# Editing an antibody against the TNT 1-94 Pol polyprotein

The target, from the retrovirus-related Pol polyprotein of transposon TNT 1-94 (Mesangiospermae): MTTKFEIQKFDRTNSFTLWQVKMRAVLTQQGLQKALLGKEKMPDSLTAEQKEEIDDKALTAIQLCLSDEVLREVLDEKTAAGLWLKLESLYMTKSLTNKLYLKQGLFILRMAEGTSM

The starting antibody Fv, numbered sequentially along its heavy (H:) and light (L:) chains: VH: EVQLQESGPSLVKPSQTLSLTCSVTGDLVSLNSWSWIRKFPGNKLEYMGYIMVSGRTFYHPSLKSRISITRDTSKNQYYLQLNSVTTEDTATYYCASNSYDVWGAGTTVTVSS VL: DIVLTQSPATLSVTPGDSVSLSCRASQSIKEHLHWYQQKSHESPRLLIKYAKDRLSGIPSRFSGSGSGTDFTLSINSVETEDFGMYFCQQLETLPTTFGGGTKLEIK

Backbone model:
């Protein structure tokens, strides 16, 4: 690995879950992973400015690993933890729930066609 | 060795904009966070704000409506702009590193008609 | 904003005396307090970071102690070059704030 800090940007065409694992690894290599938990959960040994700097570095690292299209949807997020949770809200919870919902929807559609038509 | 040097006018008229420059040597402006602090007559120190590595800023709430901190990475400088000054802005202005272990020499600005 | 109250406002001493300077915070700042010395016509000089950690090059006669709300800077056997202003700074919350200072002067 010639660079441990470079990953493919998330662009909705690749796996969000795999991207998220790699993104967390990049943040961990840079000592920034605690920003994902929020500033209030960072160690008490850090000053307010140190917490802000860690959060800022994590936020910008995540942003650089998003396509322009994805970044535009989350550009208003002002903390690394907020950005991380927003991305999860948009892209994570849909994979399993959507599969179950789509299967239930197709089944309901078949039942409606059989009974009314 | 990191060194900071403030520059700008020593006299500014009320209602005008105060503009100061901090020149940085021995470090890259783009790779650290940098602060502005001022000291009023009577020895009161006030933190004004700072600029982060990303270019994002934090400003003291009492100054937020009239302060701007910016940088120029090609000149290795960062800047303070304070709008609509009054005589109460008369102070010695310092730039400082994010660890506060390095300060500029300070520049005294008088706001007077 | 967290208020730092430094006392006394002025300390008049003879070289060789030992002194203690107080900084009291309006709420807990843990150990996130810095101490500075500022002599006439100079910029502040960071002496102690994180309440007790003396910077490299600062004489061992300077020491810091305390946590929470009550902090002390001690100078054991004051020297003539020690006269000037001393400030504390809290770094627990933004905006970071400074105390009003203690003037250490020759008696």
């Amino acid at each position: 690995m010639t660079t441990k800090f470079e990953i493919q940007k998330f662009d909705r065409t690749n796996s969000f879950t795999l991207w998220q694992v790699k993104m967390r690894a990049v943040l961990t290599q840079q000592g920034l992973q605690k920003a994902l938990l929020g500033k209030e959960k960072m160690p008490d040994s850090l000053t307010a400015e140190q917490k802000e700097e860690i959060d800022d570095k994590a936020l910008t690292a995540i942003q650089l690993c998003l396509s322009d299209e994805v970044l535009r949807e989350v550009l208003d997020e002002k903390t690394a933890a907020g950005l991380w949770l927003k991305l999860e809200s948009l892209y994570m919870t849909k994979s399993l729930t959507n599969k179950l919902y789509l299967k239930q929807g197709l089944f309901i559609l078949r039942m409606a066609e059989g009974t009314s038509m | 060795e990191v060194q900071l040097q403030e520059s700008g006018p020593s006299l500014v008229k009320p209602s005008q904009t105060l503009s100061l420059t901090c020149s940085v040597t021995g470090d890259l402006v783009s790779l650290n966070s940098w602060s502005w602090i001022r000291k009023f007559p009577g020895n009161k120190l006030e933190y004004m704000g700072y600029i982060m590595v990303s270019g994002r800023t934090f400003y003291h709430p009492s100054l937020k409506s009239r302060i701007s901190i910016t940088r120029d990475t090609s000149k290795n400088q960062y800047y303070l702009q304070l709008n609509s000054v009054t005589t109460e802005d008369t102070a010695t202005y310092y730039c400082a590193s994010n660890s506060y272990d390095v300060w500029g020499a300070g520049t005294t600005v008088t706001v007077s008609s | 904003d967290i208020v730092l109250t430094q006392s006394p406002a002025t300390l008049s001493v003879t070289p060789g005396d030992s002194v203690s300077l107080s900084c009291r915070a309006s709420q807990s700042i843990k150990e996130h307090l810095h101490w500075y010395q500022q002599k006439s016509h100079e910029s502040p000089r960071l002496l102690i970071k994180y309440a007790k950690d003396r910077l490299s090059g600062i004489p061992s006669r300077f020491s810091g102690s305390g946590s929470g709300t009550d902090f002390t800077l001690s100078i054991n056997s004051v020297e003539t070059e020690d006269f000037g202003m001393y400030f504390c700074q809290q770094l627990e919350t933004l905006p970071t704030t400074f105390g009003g200072g203690t003037k250490l002067e020759i008696k």

Every structure and outcome here reflects a prediction model's view of the interface, not a laboratory measurement.

## Round 1: H:Ser54Glu and L:Leu94Val

Q: Would you expect H:Ser54Glu with L:Leu94Val to loosen the predicted hold on the target?

A: Yes, it loosens, and the starting design remains the template for editing. H:Ser54 hydrogen-bonds to target Asp56, and L:Leu94 rests against target Glu49 and Glu52. The variant cannot be placed reliably. Glutamate may repel Asp56, but the shorter valine could also contribute.

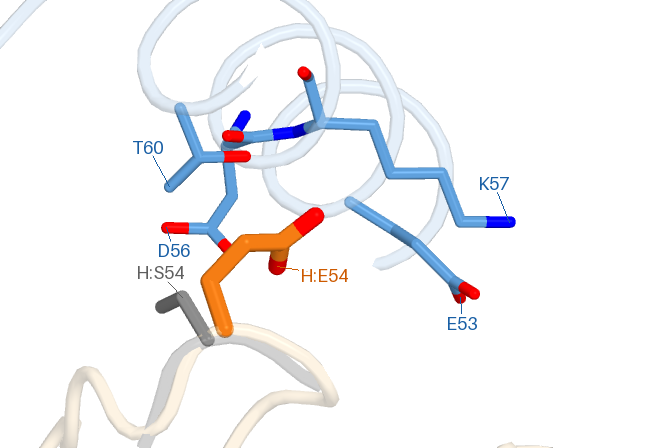
H:Ser54Glu overlaid on the template's pose, with the old side chain gray, the new one orange, and target Glu53, Asp56, Lys57 and Thr60 blue. Dashes in these pictures mark polar contacts in a single prediction; some don't hold up in repeat predictions, and the text doesn't count them.

## Round 2: H:Tyr100Thr and L:Leu94Pro

Q: Tighter or looser predicted binding after H:Tyr100Thr and L:Leu94Pro?

A: Neither, really, so the template stays. Threonine loses the tyrosine's hydrogen bond and packing with target Glu49, while proline meets target Ala48 instead of the glutamates. Gains elsewhere, including a backbone hydrogen bond from H:Val53 to target Asp56, may offset the losses.

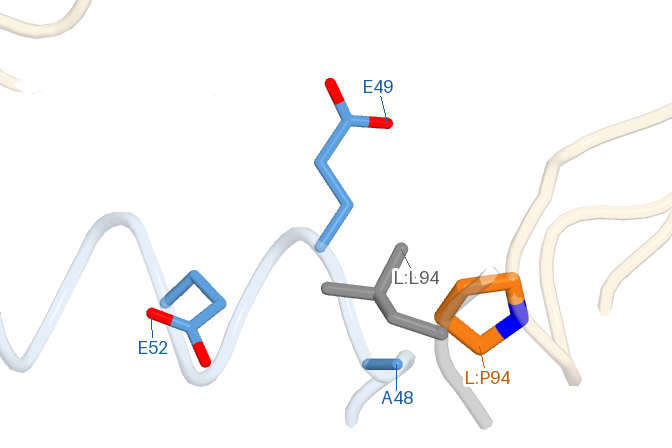
L:Leu94Pro with target Ala48, Glu49 and Glu52.

## Round 3: H:Asn98Gln and L:His32Leu

Q: Do H:Asn98Gln and L:His32Leu make a better or a worse predicted binder?

A: A far better one, which becomes the template. L:Leu32 gives up histidine's hydrogen bonds to the backbone of target Asp44 and Ser45, but lies against target Leu46 as well as Thr47. H:98 only grazes the target either way. Added nonpolar packing is a plausible cause, though neither edit is isolated.

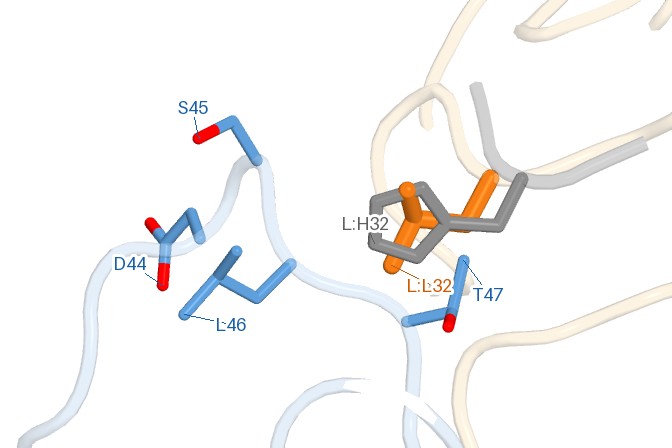
L:His32Leu with target Asp44, Ser45, Leu46 and Thr47.

## Round 4: H:Ser35Asn and L:Leu32Tyr

Q: Would you expect H:Ser35Asn with L:Leu32Tyr to weaken the modelled grip?

A: Yes, greatly, and both are dropped. No dependable pose emerges. Tyrosine may be too bulky for leucine's place against target Leu46 and Thr47, or asparagine may crowd target Glu49, which H:Ser35 just brushes.

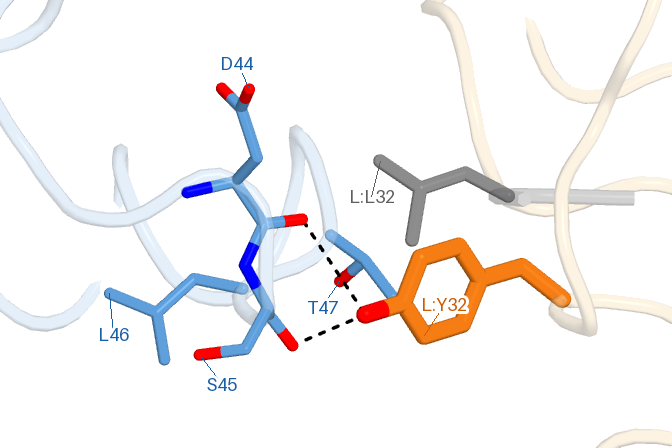
L:Leu32Tyr with target Asp44, Ser45, Leu46 and Thr47.

## Round 5: H:Gln98Gly

Q: Tighter or looser computed binding after H:Gln98Gly?

A: Neither, and the template keeps glutamine. Both residues scarcely reach target Glu49, suggesting that this side chain contributes little.

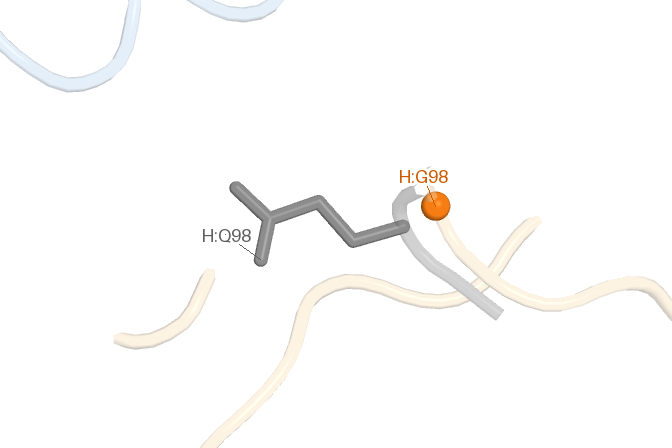
H:Gln98Gly, with no target residue close enough to draw.

## Round 6: L:Lys30His

Q: Can you judge whether L:Lys30His gives a better or a worse predicted binder?

A: Neither; it stays comparable, and lysine remains. Histidine preserves the packing against target Asp44 and adds a hydrogen bond to it. That bond may merely compensate for losing lysine's positive charge near an acid.

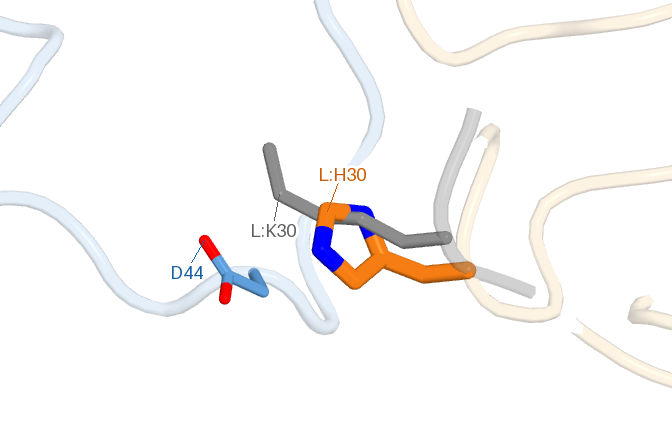
L:Lys30His with target Asp44.

## Round 7: H:Ser33Pro and H:Arg56Thr

Q: Would you expect H:Ser33Pro with H:Arg56Thr to loosen the computed hold?

A: No, it is about the same, and the template stands. H:33 loses a hydrogen bond to target Glu53, and H:56 loses its salt bridge and packing with target Asp56. The contacts do not explain why this costs so little.

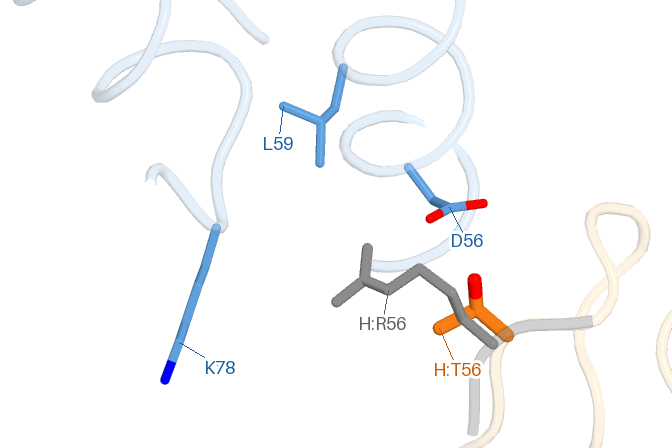
H:Arg56Thr with target Asp56, Leu59 and Lys78.

## Round 8: L:Leu32Arg and L:Leu91Asp

Q: Tighter or looser modelled binding after L:Leu32Arg and L:Leu91Asp?

A: Much looser, so neither is kept. Both leucines press against target Thr47, and L:Leu91 shares a backbone hydrogen bond with target Ala48. The variant's placement is uncertain, perhaps because burying charges here means stripping away their water.

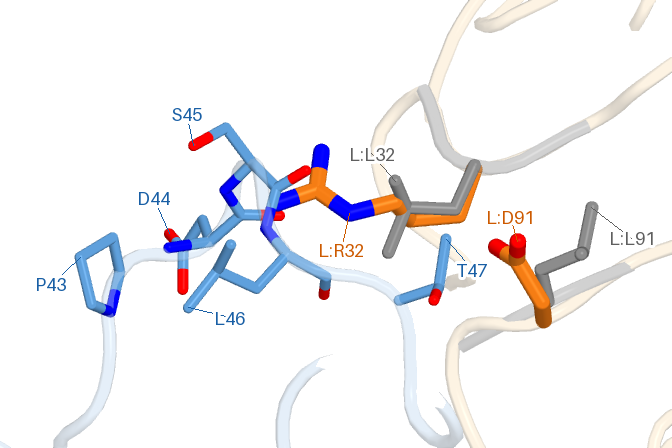
L:Leu32Arg and L:Leu91Asp overlaid on the template's pose, with target Pro43, Asp44, Ser45, Leu46 and Thr47.

## Round 9: H:Ser54Arg and L:Glu92Asp

Q: Is the binder predicted to be better or worse with H:Ser54Arg and L:Glu92Asp?

A: Better, and both enter the template. Arginine trades serine's hydrogen bond to target Asp56 for packing along target Lys57 and Thr60, despite the lysine's like charge. Its reach and charge may suit this largely acidic helix. L:92 hardly meets target Ala48 before or after, but a contribution cannot be excluded.

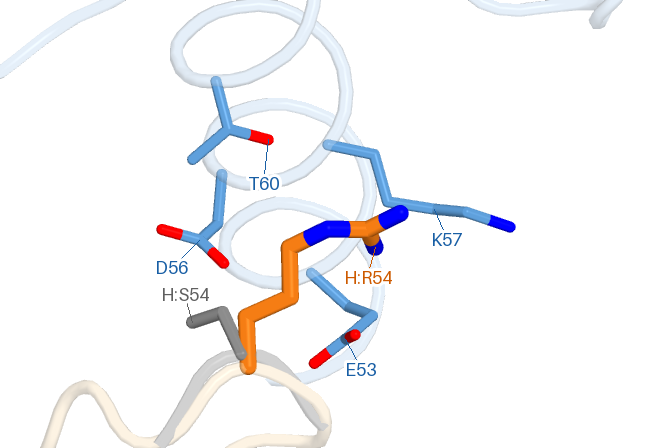
H:Ser54Arg with target Glu53, Asp56, Lys57 and Thr60.

## Round 10: L:Leu32Glu

Q: Would you expect L:Leu32Glu to loosen the predicted hold?

A: Yes, sharply, so leucine stays. This edit alone leaves the antibody without a reliable pose. A carboxylate probably fits poorly against target Leu46 and Thr47, and nearby target Asp44 may repel it.

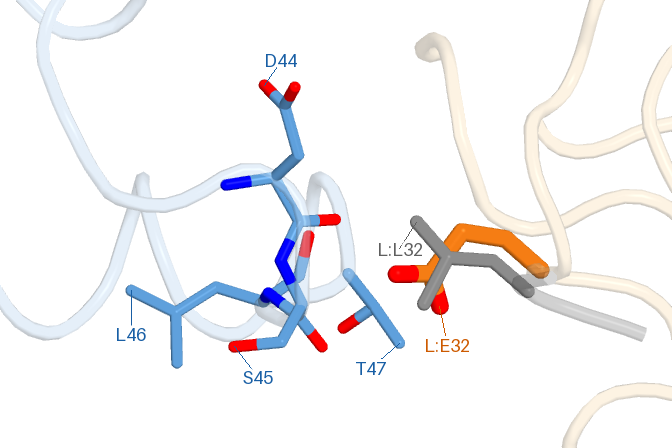
L:Leu32Glu with target Asp44, Ser45, Leu46 and Thr47.

## Round 11: H:Gln98His and L:Leu32Met

Q: Tighter or looser predicted binding after H:Gln98His and L:Leu32Met?

A: Far looser, and both are discarded. Methionine still contacts target Leu46 and Thr47 and adds Ser45, while histidine, like glutamine, only skims target Glu49. These contacts do not account for the drop, and either edit could be responsible.

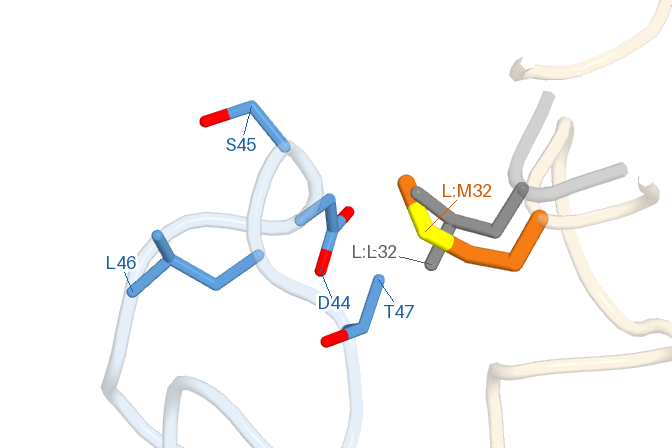
L:Leu32Met with target Asp44, Ser45, Leu46 and Thr47.

## Round 12: H:Met52Gly and H:Arg54Thr

Q: Do H:Met52Gly and H:Arg54Thr give a better or a worse modelled binder?

A: Neither, and the template is unchanged. Glycine removes methionine's packing against target Glu52 and Asp56. Threonine leaves target Lys57, keeps touching Thr60, and both hydrogen-bonds to and leans on Asp56. The edits could each be neutral, or could cancel.

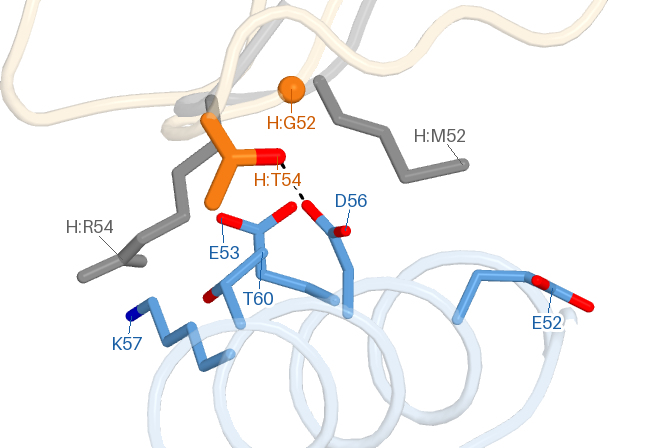
H:Arg54Thr and H:Met52Gly with target Glu52, Glu53, Asp56, Lys57 and Thr60.

## Round 13: H:Gln98Gly

Q: Would you expect H:Gln98Gly to loosen the computed hold, now that the template carries H:Arg54 and L:Asp92?

A: No, it is essentially unchanged, and glutamine stays. As in round 5, contact with target Glu49 is marginal with or without the side chain.

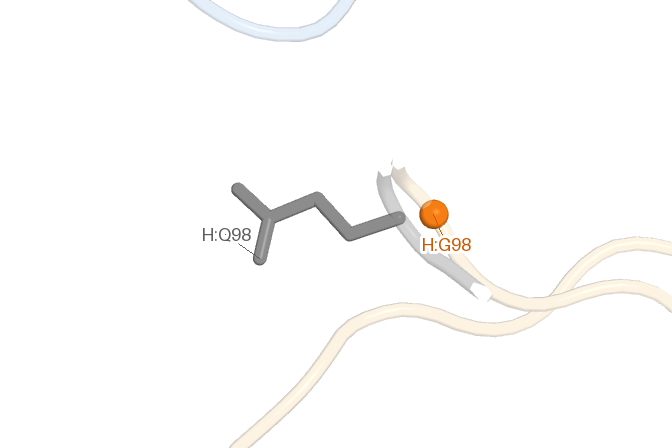
H:Gln98Gly, with no target residue within drawing range.

## Round 14: L:Ile29Val

Q: Tighter or looser modelled binding after L:Ile29Val?

A: Neither, really, so isoleucine remains. Neither residue consistently touches the target, and trimming one carbon probably leaves the antibody loop much as it is.

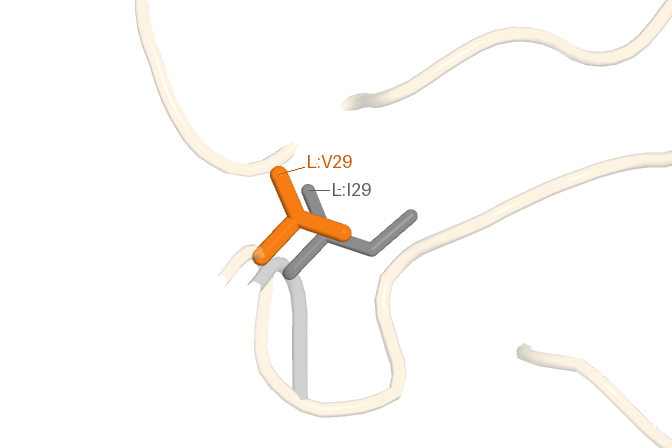
L:Ile29Val, with no target residue near enough to show.

## Round 15: H:Arg56Ser and L:Leu94Trp

Q: Would you predict a better or a worse binder from H:Arg56Ser with L:Leu94Trp?

A: The prediction is far worse, and both are rejected. In the template, H:Arg56 forms salt bridges with target Glu52, Asp55 and Asp56, and L:Leu94 sits against target Ala48 and Glu52. The variant has no trustworthy pose. Lost charge pairing may matter, but round 7 tolerates threonine at H:56 in an earlier template, so tryptophan's bulk is also a suspect.

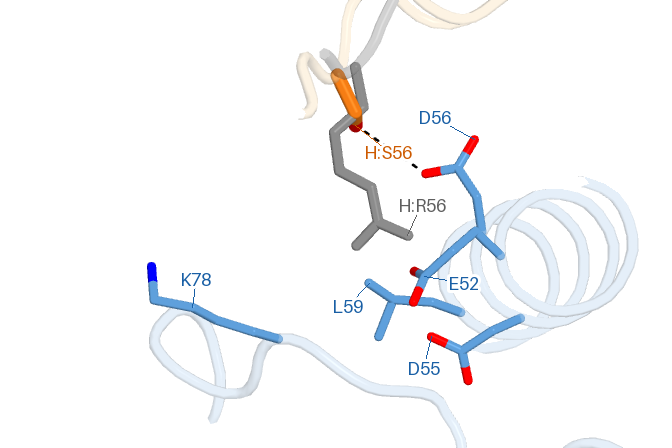
H:Arg56Ser with target Glu52, Asp55, Asp56, Leu59 and Lys78.

## Round 16: H:Met52Gly

Q: Would you expect H:Met52Gly alone to loosen the predicted hold?

A: No, it tightens it, and the edit is kept. Methionine's contacts with target Glu52 and Asp56 disappear, but H:Tyr50 now packs against Glu52 and hydrogen-bonds to target Glu53, while H:Tyr47 gains packing with target Glu49. H:Val53 loses its packing against Glu53, and H:Arg54's charge is no longer close to target Lys57. Glycine may give its neighbours room to settle. Round 12 differs only in having H:Thr54, so the gain appears to depend on H:Arg54.

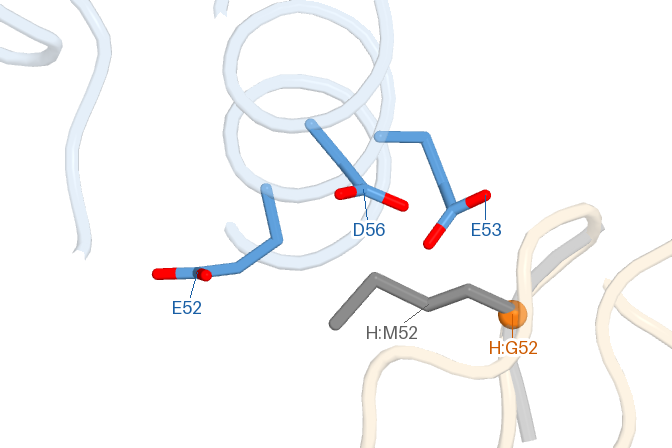
H:Met52Gly with target Glu52, Glu53 and Asp56.

## The resulting design

The best design comes from round 16 and is predicted to bind far better than the start. It carries H:Met52Gly, H:Ser54Arg, H:Asn98Gln, L:His32Leu and L:Glu92Asp.

Its sequence: VH: EVQLQESGPSLVKPSQTLSLTCSVTGDLVSLNSWSWIRKFPGNKLEYMGYIGVRGRTFYHPSLKSRISITRDTSKNQYYLQLNSVTTEDTATYYCASQSYDVWGAGTTVTVSS VL: DIVLTQSPATLSVTPGDSVSLSCRASQSIKELLHWYQQKSHESPRLLIKYAKDRLSGIPSRFSGSGSGTDFTLSINSVETEDFGMYFCQQLDTLPTTFGGGTKLEIK

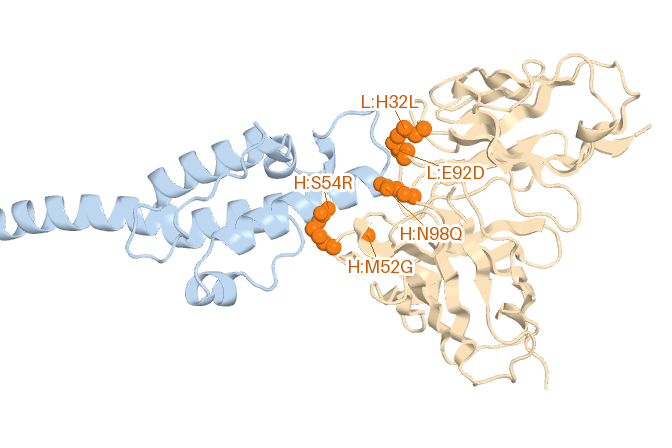
The whole final complex, with the target pale blue, the binder pale orange, and side chains that differ from the start as orange spheres.

## What this target wants

At the target's Leu46 and Thr47 loop and neighbouring Ala48, the predictions favor medium-sized nonpolar side chains: leucines at L:32, L:91 and L:94. They disfavor glutamate at L:32. Tyrosine, arginine or methionine there, aspartate at L:91 and tryptophan at L:94 also fare badly, though only tested in pairs.

Along the target's acidic helix, they favor positive charge and tyrosines. In the final model, H:Arg54 pairs with target Glu53 and Asp56, and H:Arg56 with target Glu52, Asp55 and Asp56. H:Tyr47 and H:Tyr100 hydrogen-bond to target Glu49, and H:Tyr50 to target Glu53. Glycine is preferred to methionine at H:52 alongside H:Arg54, while an acid at H:54 looks risky. Single edits at L:29, L:30 and H:98 offer no predicted gain.